Client: The target is a DUF3795 domain-containing protein from Thermotogota, possibly a single domain of it: MEELGFCGIDCTVCPAYQATIRNDAAMREKTAAEWTKMFGNDFEMEDIVCYGCQEREKPVFGYCDKCRVRLCALERGVLTCAECSDYVCEKLAEFYEQVPQEKARMDKRHEVFLRSQRPE

The starting binder is a nanobody, numbered sequentially rather than by an antibody scheme: QVQLVESGGGLVQAGGSLRLSCAASGFTSPIYGAAWYRQAPGKEREWVAAISFFGLYTKYADSVKGRFTISRDNAKNTVYLQMNSLKPEDTAVYYCYVASGGSYWGQGTQVTVSA

Predicted complex (target, then binder):
């Protein structure tokens, strides 16, 4: 089963998530070195921890702590943004321009959600 | 095998625009982030912009904020740098960096901005 973030990204492909759930120190060290080059900042092994976007109690990666989409979804208490009445909001629309496969998956999920809300 | 091919560089007048592309092929791991670096003659390579985890986060060096936009097309495994309002100080070789279970660099594309 996929580990979806609130916006529809598959957390299972993230090396910080994988290093965390596997408790893999070598992977964490490698990820820190790669992300240092990617972001132009120094990362250490201790910075590479993430239990997934939907986690409320265990650590998530620092960029996830600041993500407007995640913070909004947590405040509203939705399962994902596909189960939000404001789907697709401005935050999501801007993001989905760059990840059309994730949007397509979430559009289908939103359609299912809307049907489940219909009075029968 | 693994290849990163930059394109879109060239000569442009100040105030002009260029769009750089970095096409990635041969990767067996997901490309979870990319960045652009640049190196002017006689200077150290400097970080310019980054786009992480399927576009969830973008970050820019102060010198290019508001003028440059990094983006990616995951279906094409391609990363872009849209450069607007170019200045002579932006003249450099621009390098693509990709993180995908390792660190990978392109060969670079020359951008020259004339006064």

Where does it sit?

Consultant: It covers the target's helical stretch from Lys30 to Phe39 and reaches Ile9, Val13, Pro15, Tyr63 and Phe95. All structures and outcomes here are computed, and none has been checked by experiment. Each variant is compared with the template, the best design so far.

Client: What does tyrosine 97 to asparagine do?

Consultant: Predicted binding is weaker. In CDR3, Tyr97 lies against the target's Lys37 and Met38 and hydrogen-bonds to the Glu34 backbone. The variant has no reliable placement, perhaps because asparagine is too short and polar to replace that ring.

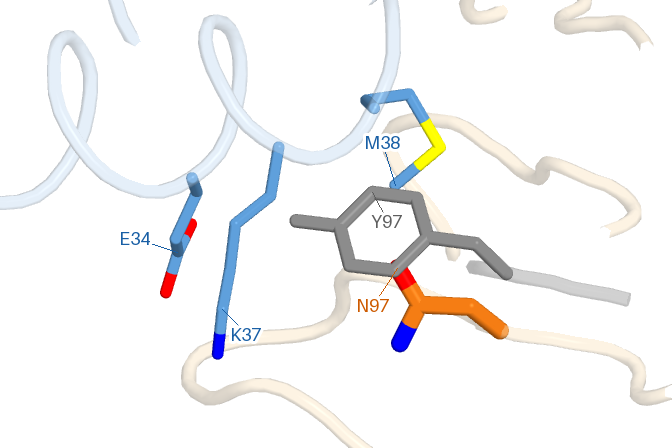
Tyrosine 97 to asparagine beside Glu34, Lys37 and Met38, with the old side chain gray, the new one orange and target residues blue. Only one of the repeated predictions is pictured each time, with dashes for its possible hydrogen bonds; the description keeps to bonds found in a majority of the models.

Client: And proline 30 to threonine, in CDR1?

Consultant: The prediction is essentially unchanged. Proline rests on the target's Val13 while threonine only grazes it, so that contact seems dispensable.

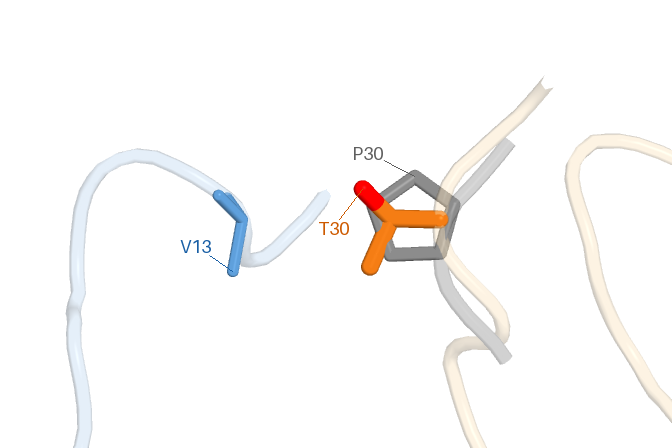
Proline 30 to threonine near the target's Val13.

Client: What about glycine 33 to glutamate, phenylalanine 54 to serine and tyrosine 57 to arginine?

Consultant: That comes out far behind in the prediction, with no dependable pose. CDR2 gives up the rings covering the target's Ile9, Phe39 and Tyr63, and a charge replaces glycine near its Met38. Any of these could disrupt a nonpolar contact.

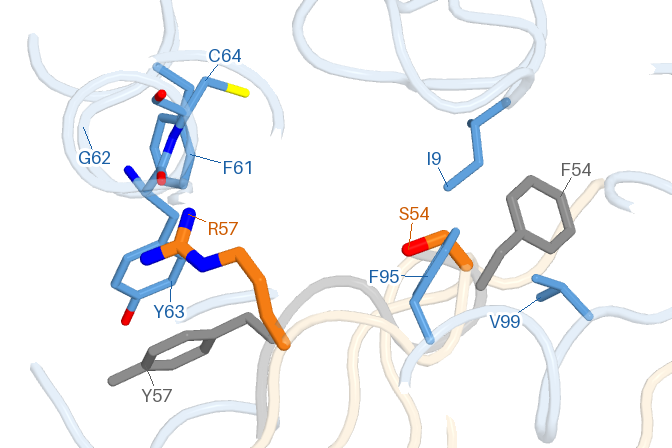
Tyrosine 57 to arginine and phenylalanine 54 to serine, overlaid on the template's pose near the target's Ile9 and Tyr63.

Client: Tyrosine 32 to leucine, phenylalanine 54 to leucine and tyrosine 57 to lysine?

Consultant: Predicted binding weakens, and the placement is uncertain. Both CDR2 rings go again, along with Tyr32, which meets the target's Pro15 and Trp35 and hydrogen-bonds to Glu34. Leucine can't make that bond, though no single mutation can be blamed.

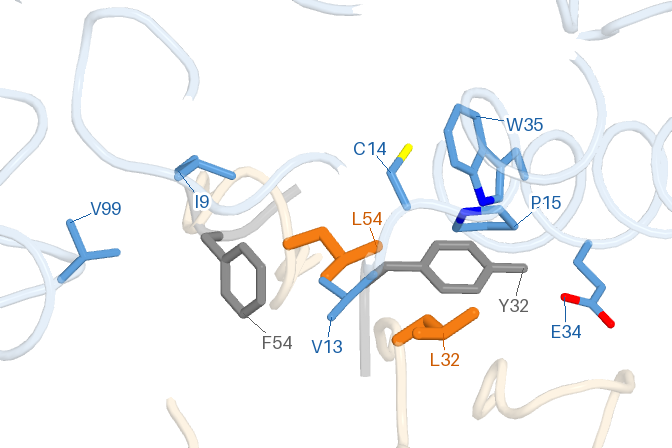
Tyrosine 32 to leucine and phenylalanine 54 to leucine near the target's Ile9, Pro15, Glu34 and Trp35.

Client: Lysine 59 to isoleucine, alanine 99 to tryptophan and serine 103 to aspartate?

Consultant: Predicted binding is much weaker, without a trustworthy pose. Isoleucine can't reproduce Lys59's hydrogen bonds to the target's Asn41 and Phe39 backbone. Tryptophan may also crowd the target's helix, and aspartate may repel its Glu34.

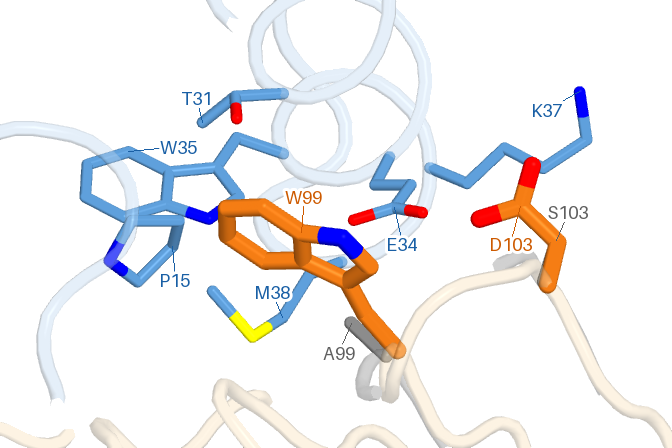
Alanine 99 to tryptophan and serine 103 to aspartate, overlaid on the template's pose near the target's Glu34, Lys37 and Met38.

Client: How does alanine 34 to leucine fare?

Consultant: It comes out level in the prediction. Either residue only brushes the target's Met38. Elsewhere, the binder's Ala99 gains packing while Tyr97 loses its hydrogen bond, shifts that may cancel.

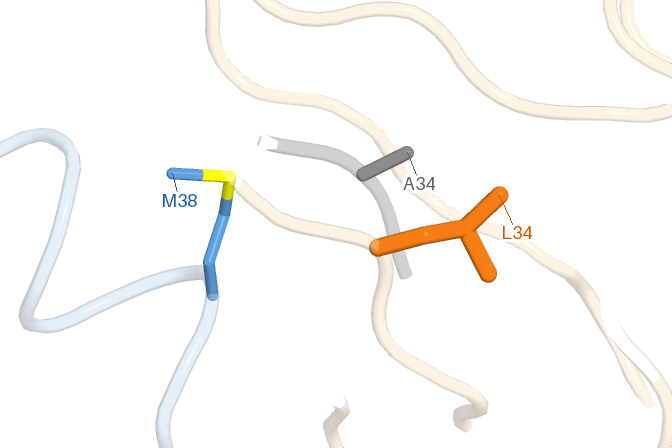
Alanine 34 to leucine near the target's Met38.

Client: Threonine 58 to lysine, in CDR2?

Consultant: Predicted binding is stronger, so this becomes the template. Threonine has no consistent contact and lysine just skims the target's Gln98, so the contacts don't explain the gain.

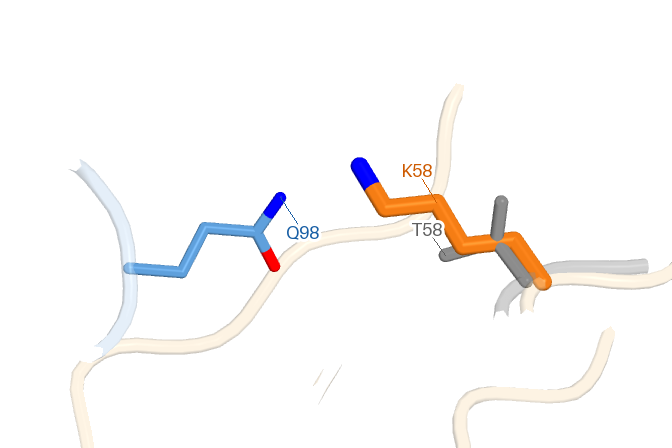
Threonine 58 to lysine near the target's Gln98.

Client: Serine 52 to phenylalanine, tyrosine 57 to phenylalanine, alanine 99 to valine and glycine 102 to aspartate?

Consultant: The variant comes out ahead in the prediction, and all four carry forward. Where serine met only the target's Phe39, Phe52 also reaches Met38 and Tyr63. Phe57 keeps the target's Tyr63 and trades Phe39 for Cys67, while the binder's Val99 settles against Met38. Asp102 forms a salt bridge with the target's Lys30, despite the like-charged Glu34 nearby. Fuller nonpolar packing and the charge pair plausibly help, but their shares can't be separated.

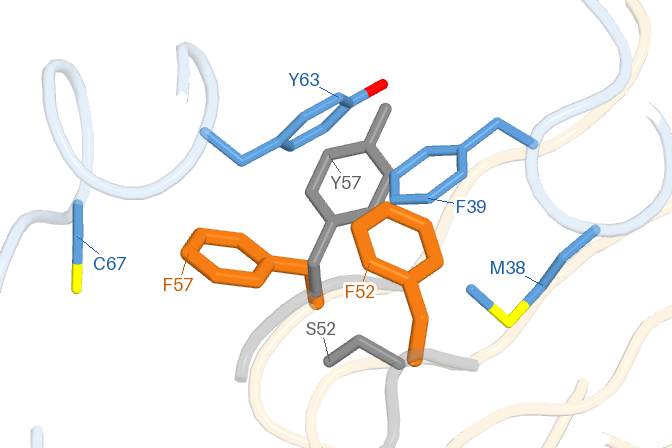
Serine 52 to phenylalanine and tyrosine 57 to phenylalanine against the target's Met38, Phe39, Tyr63 and Cys67.

Client: Alanine 35 to leucine, alanine 50 to tyrosine, leucine 56 to tyrosine and lysine 59 to threonine?

Consultant: This falls far behind in the prediction and finds no convincing pose. Both alanines lie near the target's Met38, and Leu56 sits against its Cys67 and Phe95, so larger residues may not fit. Lys59's hydrogen-bonding side chain also goes.

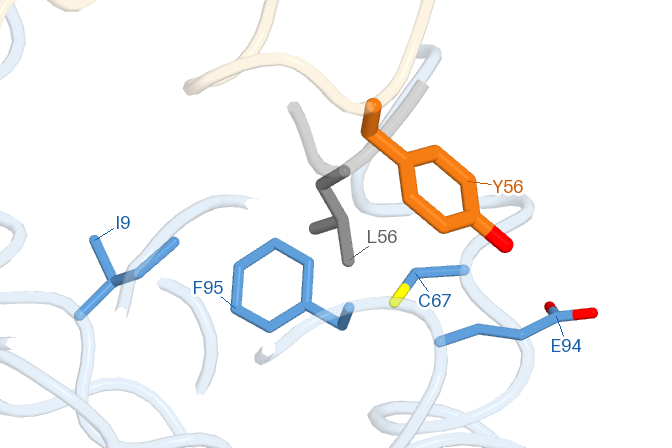
Leucine 56 to tyrosine near the target's Cys67 and Phe95.

Client: Phenylalanine 54 to tyrosine, valine 99 to leucine and glycine 101 to aspartate?

Consultant: Predicted binding holds about steady. Tyr54 keeps the target's Ile9 while exchanging its Val13 for its Val99, and Leu99 still covers Met38, adding Glu34. Asp101, like glycine, hardly reaches the target's Lys30. Similar side chains seem tolerated at 54 and 99.

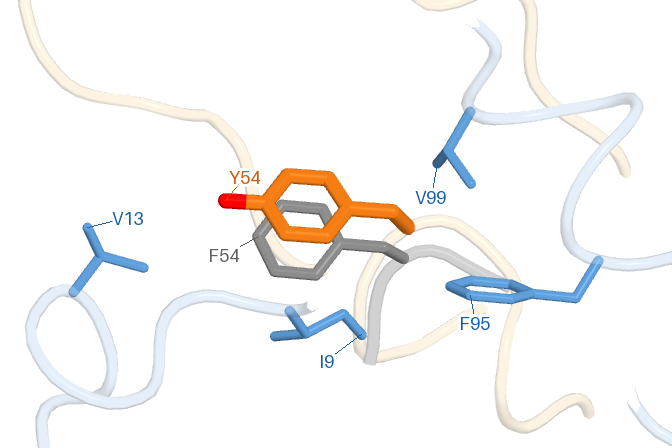
Phenylalanine 54 to tyrosine near the target's Ile9, Val13 and Val99.

Client: Glycine 101 to serine?

Consultant: There is no real change in predicted binding. Ser101 gains a backbone hydrogen bond to the target's Lys30, but neighboring contacts reshuffle with no net benefit. The template keeps glycine.

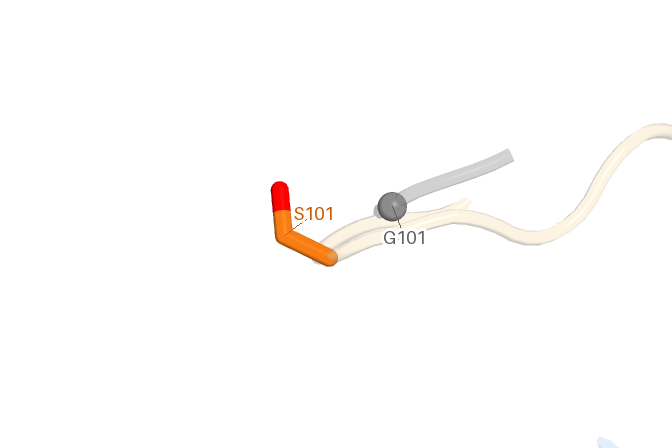
Glycine 101 to serine, with no target residue close enough to be drawn.

Client: Phenylalanine 52 to isoleucine, phenylalanine 54 to tyrosine, phenylalanine 57 to tyrosine and valine 99 to alanine?

Consultant: Predicted binding is weaker. Ile52 loses the target's Tyr63, Tyr57 swaps Cys67 for Phe39, and Ala99 lets go of Met38. Tyr54 shifts as it did in the neutral variant, so reduced packing at the other positions is the likelier cause.

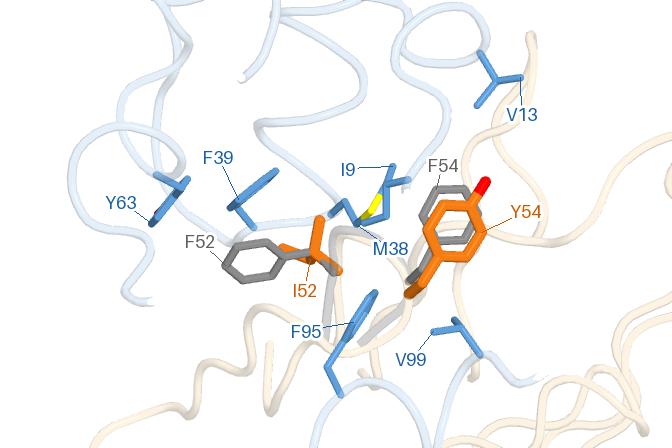
Phenylalanine 54 to tyrosine and phenylalanine 52 to isoleucine near the target's Ile9, Met38, Phe39 and Tyr63.

Client: Isoleucine 51 to methionine, phenylalanine 53 to leucine and glycine 101 to serine?

Consultant: It comes out ahead in the prediction and becomes the template. Position 51 moves from faint contact with the target's Gln98 to faint contact with Met38. Leu53 gives up the ring's packing on the target's Trp35, Phe61 and Cys64, while Phe52 picks up Trp35 and Ala50 closes on Met38. Ser101 again bonds to the target's Lys30, but was neutral alone. The CDR2 mutations may therefore let neighbors seat better, though the contacts don't settle it.

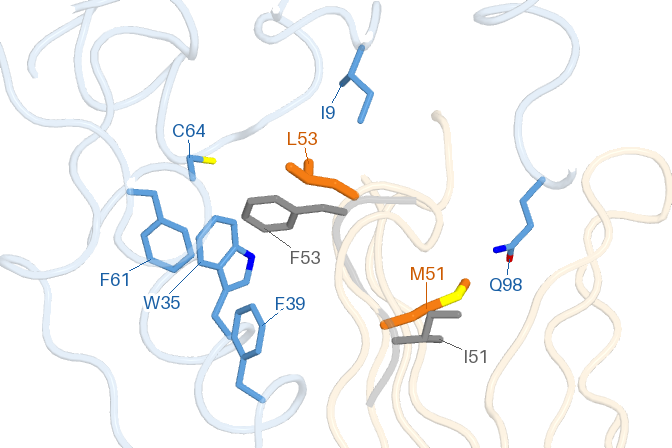
Phenylalanine 53 to leucine and isoleucine 51 to methionine near the target's Trp35, Phe61, Cys64 and Gln98.

Client: Tyrosine 32 to arginine, lysine 59 to arginine and serine 101 to lysine?

Consultant: Predicted binding is far weaker. Arg59 and Lys101 preserve their predecessors' hydrogen bonds, but Arg32 abandons the target's Pro15 and Trp35 for Val13. That makes the lost tyrosine the main suspect, although added positive charge near the target's Lys30 could contribute.

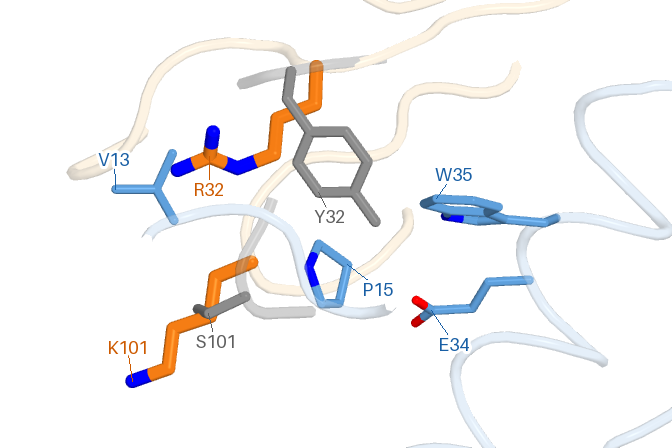
Tyrosine 32 to arginine and serine 101 to lysine, with the target's Val13, Pro15, Glu34 and Trp35.

Client: Glycine 33 to tryptophan, phenylalanine 52 to isoleucine, phenylalanine 54 to leucine and valine 99 to arginine?

Consultant: The prediction puts this far behind. Trp33 makes broad new contact, including the target's Pro15 and Trp35, but apparently displaces Tyr32 from both. Ile52 loses the target's Trp35, Met38 and Phe61, and Leu54 leaves Ile9 and Val13. Arg99 trades the target's Met38 for a salt bridge with Glu34. New contacts evidently needn't compensate for those they replace.

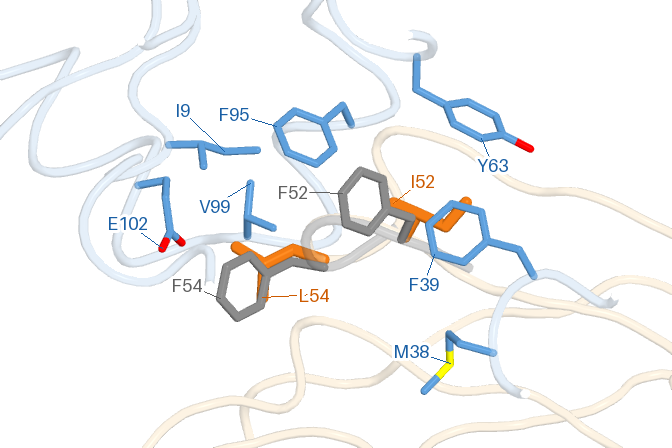
Phenylalanine 52 to isoleucine and phenylalanine 54 to leucine near the target's Ile9, Met38, Phe39 and Phe95.

Client: Tyrosine 32 to arginine, phenylalanine 54 to serine and glycine 55 to isoleucine?

Consultant: Predicted binding drops sharply. Arg32 and Ser54 only graze the target, where the rings covered its Pro15, Trp35, Ile9 and Val13. Ile55, like glycine, adds little contact. Uncovering that nonpolar surface is the probable cost.

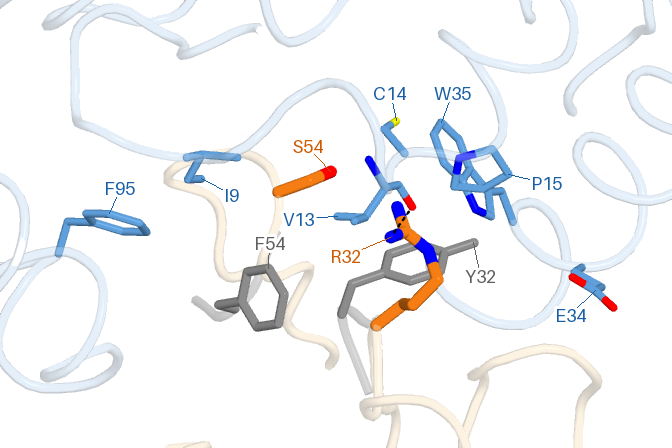
Tyrosine 32 to arginine and phenylalanine 54 to serine near the target's Ile9, Val13, Pro15 and Trp35.

Client: Alanine 50 to isoleucine, phenylalanine 57 to tryptophan and serine 103 to arginine?

Consultant: It lands well behind in the prediction, with no reliable placement. Ala50 fits against the target's Met38, Phe57 meets Tyr63 and Cys67, and Ser103 hydrogen-bonds to Glu34. Every replacement is bulkier, which suggests crowding.

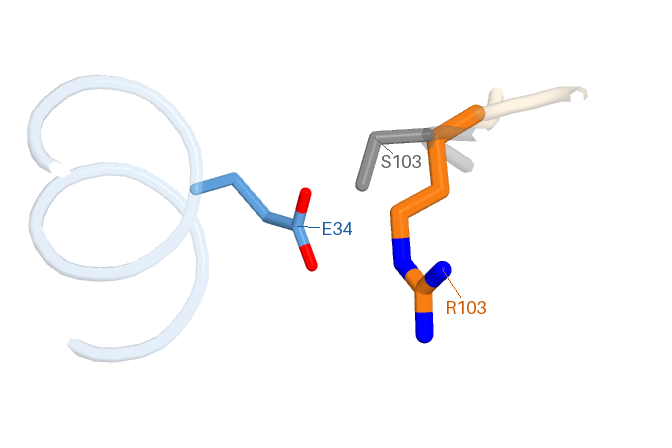
Serine 103 to arginine near the target's Glu34.

Client: Phenylalanine 52 to tyrosine, phenylalanine 54 to aspartate, lysine 58 to arginine and tyrosine 97 to asparagine?

Consultant: Predicted binding is much weaker, and the pose is uncertain. Asn97 was already unfavorable alone. The variant also adds a hydroxyl among the target's aromatics and a charge by its Ile9, either of which may hurt. Lys58 had little contact to lose.

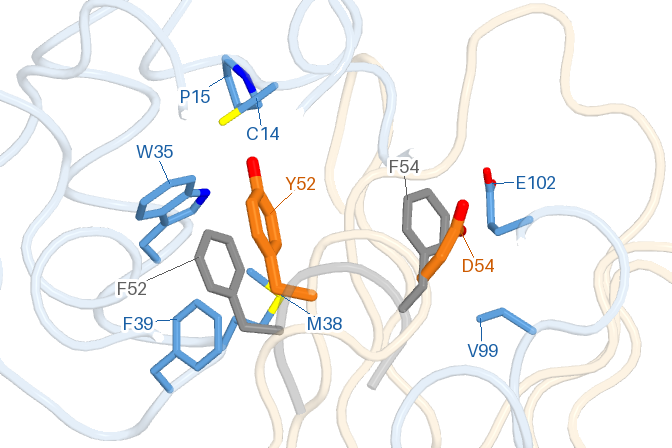
Phenylalanine 52 to tyrosine and phenylalanine 54 to aspartate near the target's Trp35, Met38 and Phe39.

Client: Which design is best overall?

Consultant: The template carrying Met51, Phe52, Leu53, Phe57, Lys58, Val99, Ser101 and Asp102. Its predicted binding is far stronger than the starting design's, and its interface is confidently modelled: QVQLVESGGGLVQAGGSLRLSCAASGFTSPIYGAAWYRQAPGKEREWVAAMFLFGLFKKYADSVKGRFTISRDNAKNTVYLQMNSLKPEDTAVYYCYVVSSDSYWGQGTQVTVSA

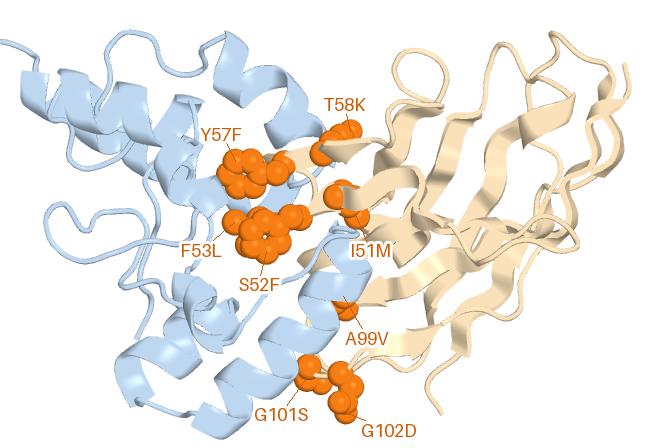
The whole final complex, target pale blue and binder pale orange, with side chains that differ from the start as orange spheres.

Client: What does this target want from a binder?

Consultant: The predictions favor aromatic cover over its nonpolar surface: Phe52 against the target's Trp35, Met38, Phe39, Phe61 and Tyr63, Tyr32 on Pro15 and Trp35, a ring at 54 on Ile9, Phe57 on Tyr63 and Cys67, and Tyr97 on Lys37 and Met38. Valine or leucine suits binder position 99. Framework Tyr37 and Trp47, never varied, bond to the target's backbone.

Polar partners suit the edges: Lys59 for the target's Asn41 and Phe39 backbone, Asp102 for Lys30, and Ser103 for Glu34. Lys58 is favored for unclear reasons.

The predictions disfavor replacing the interface rings with small or charged residues, or adding bulk at binder positions 33, 35, 50 and 103. Most of that evidence comes from combined mutations, so it is firmer for the pattern than for any single position.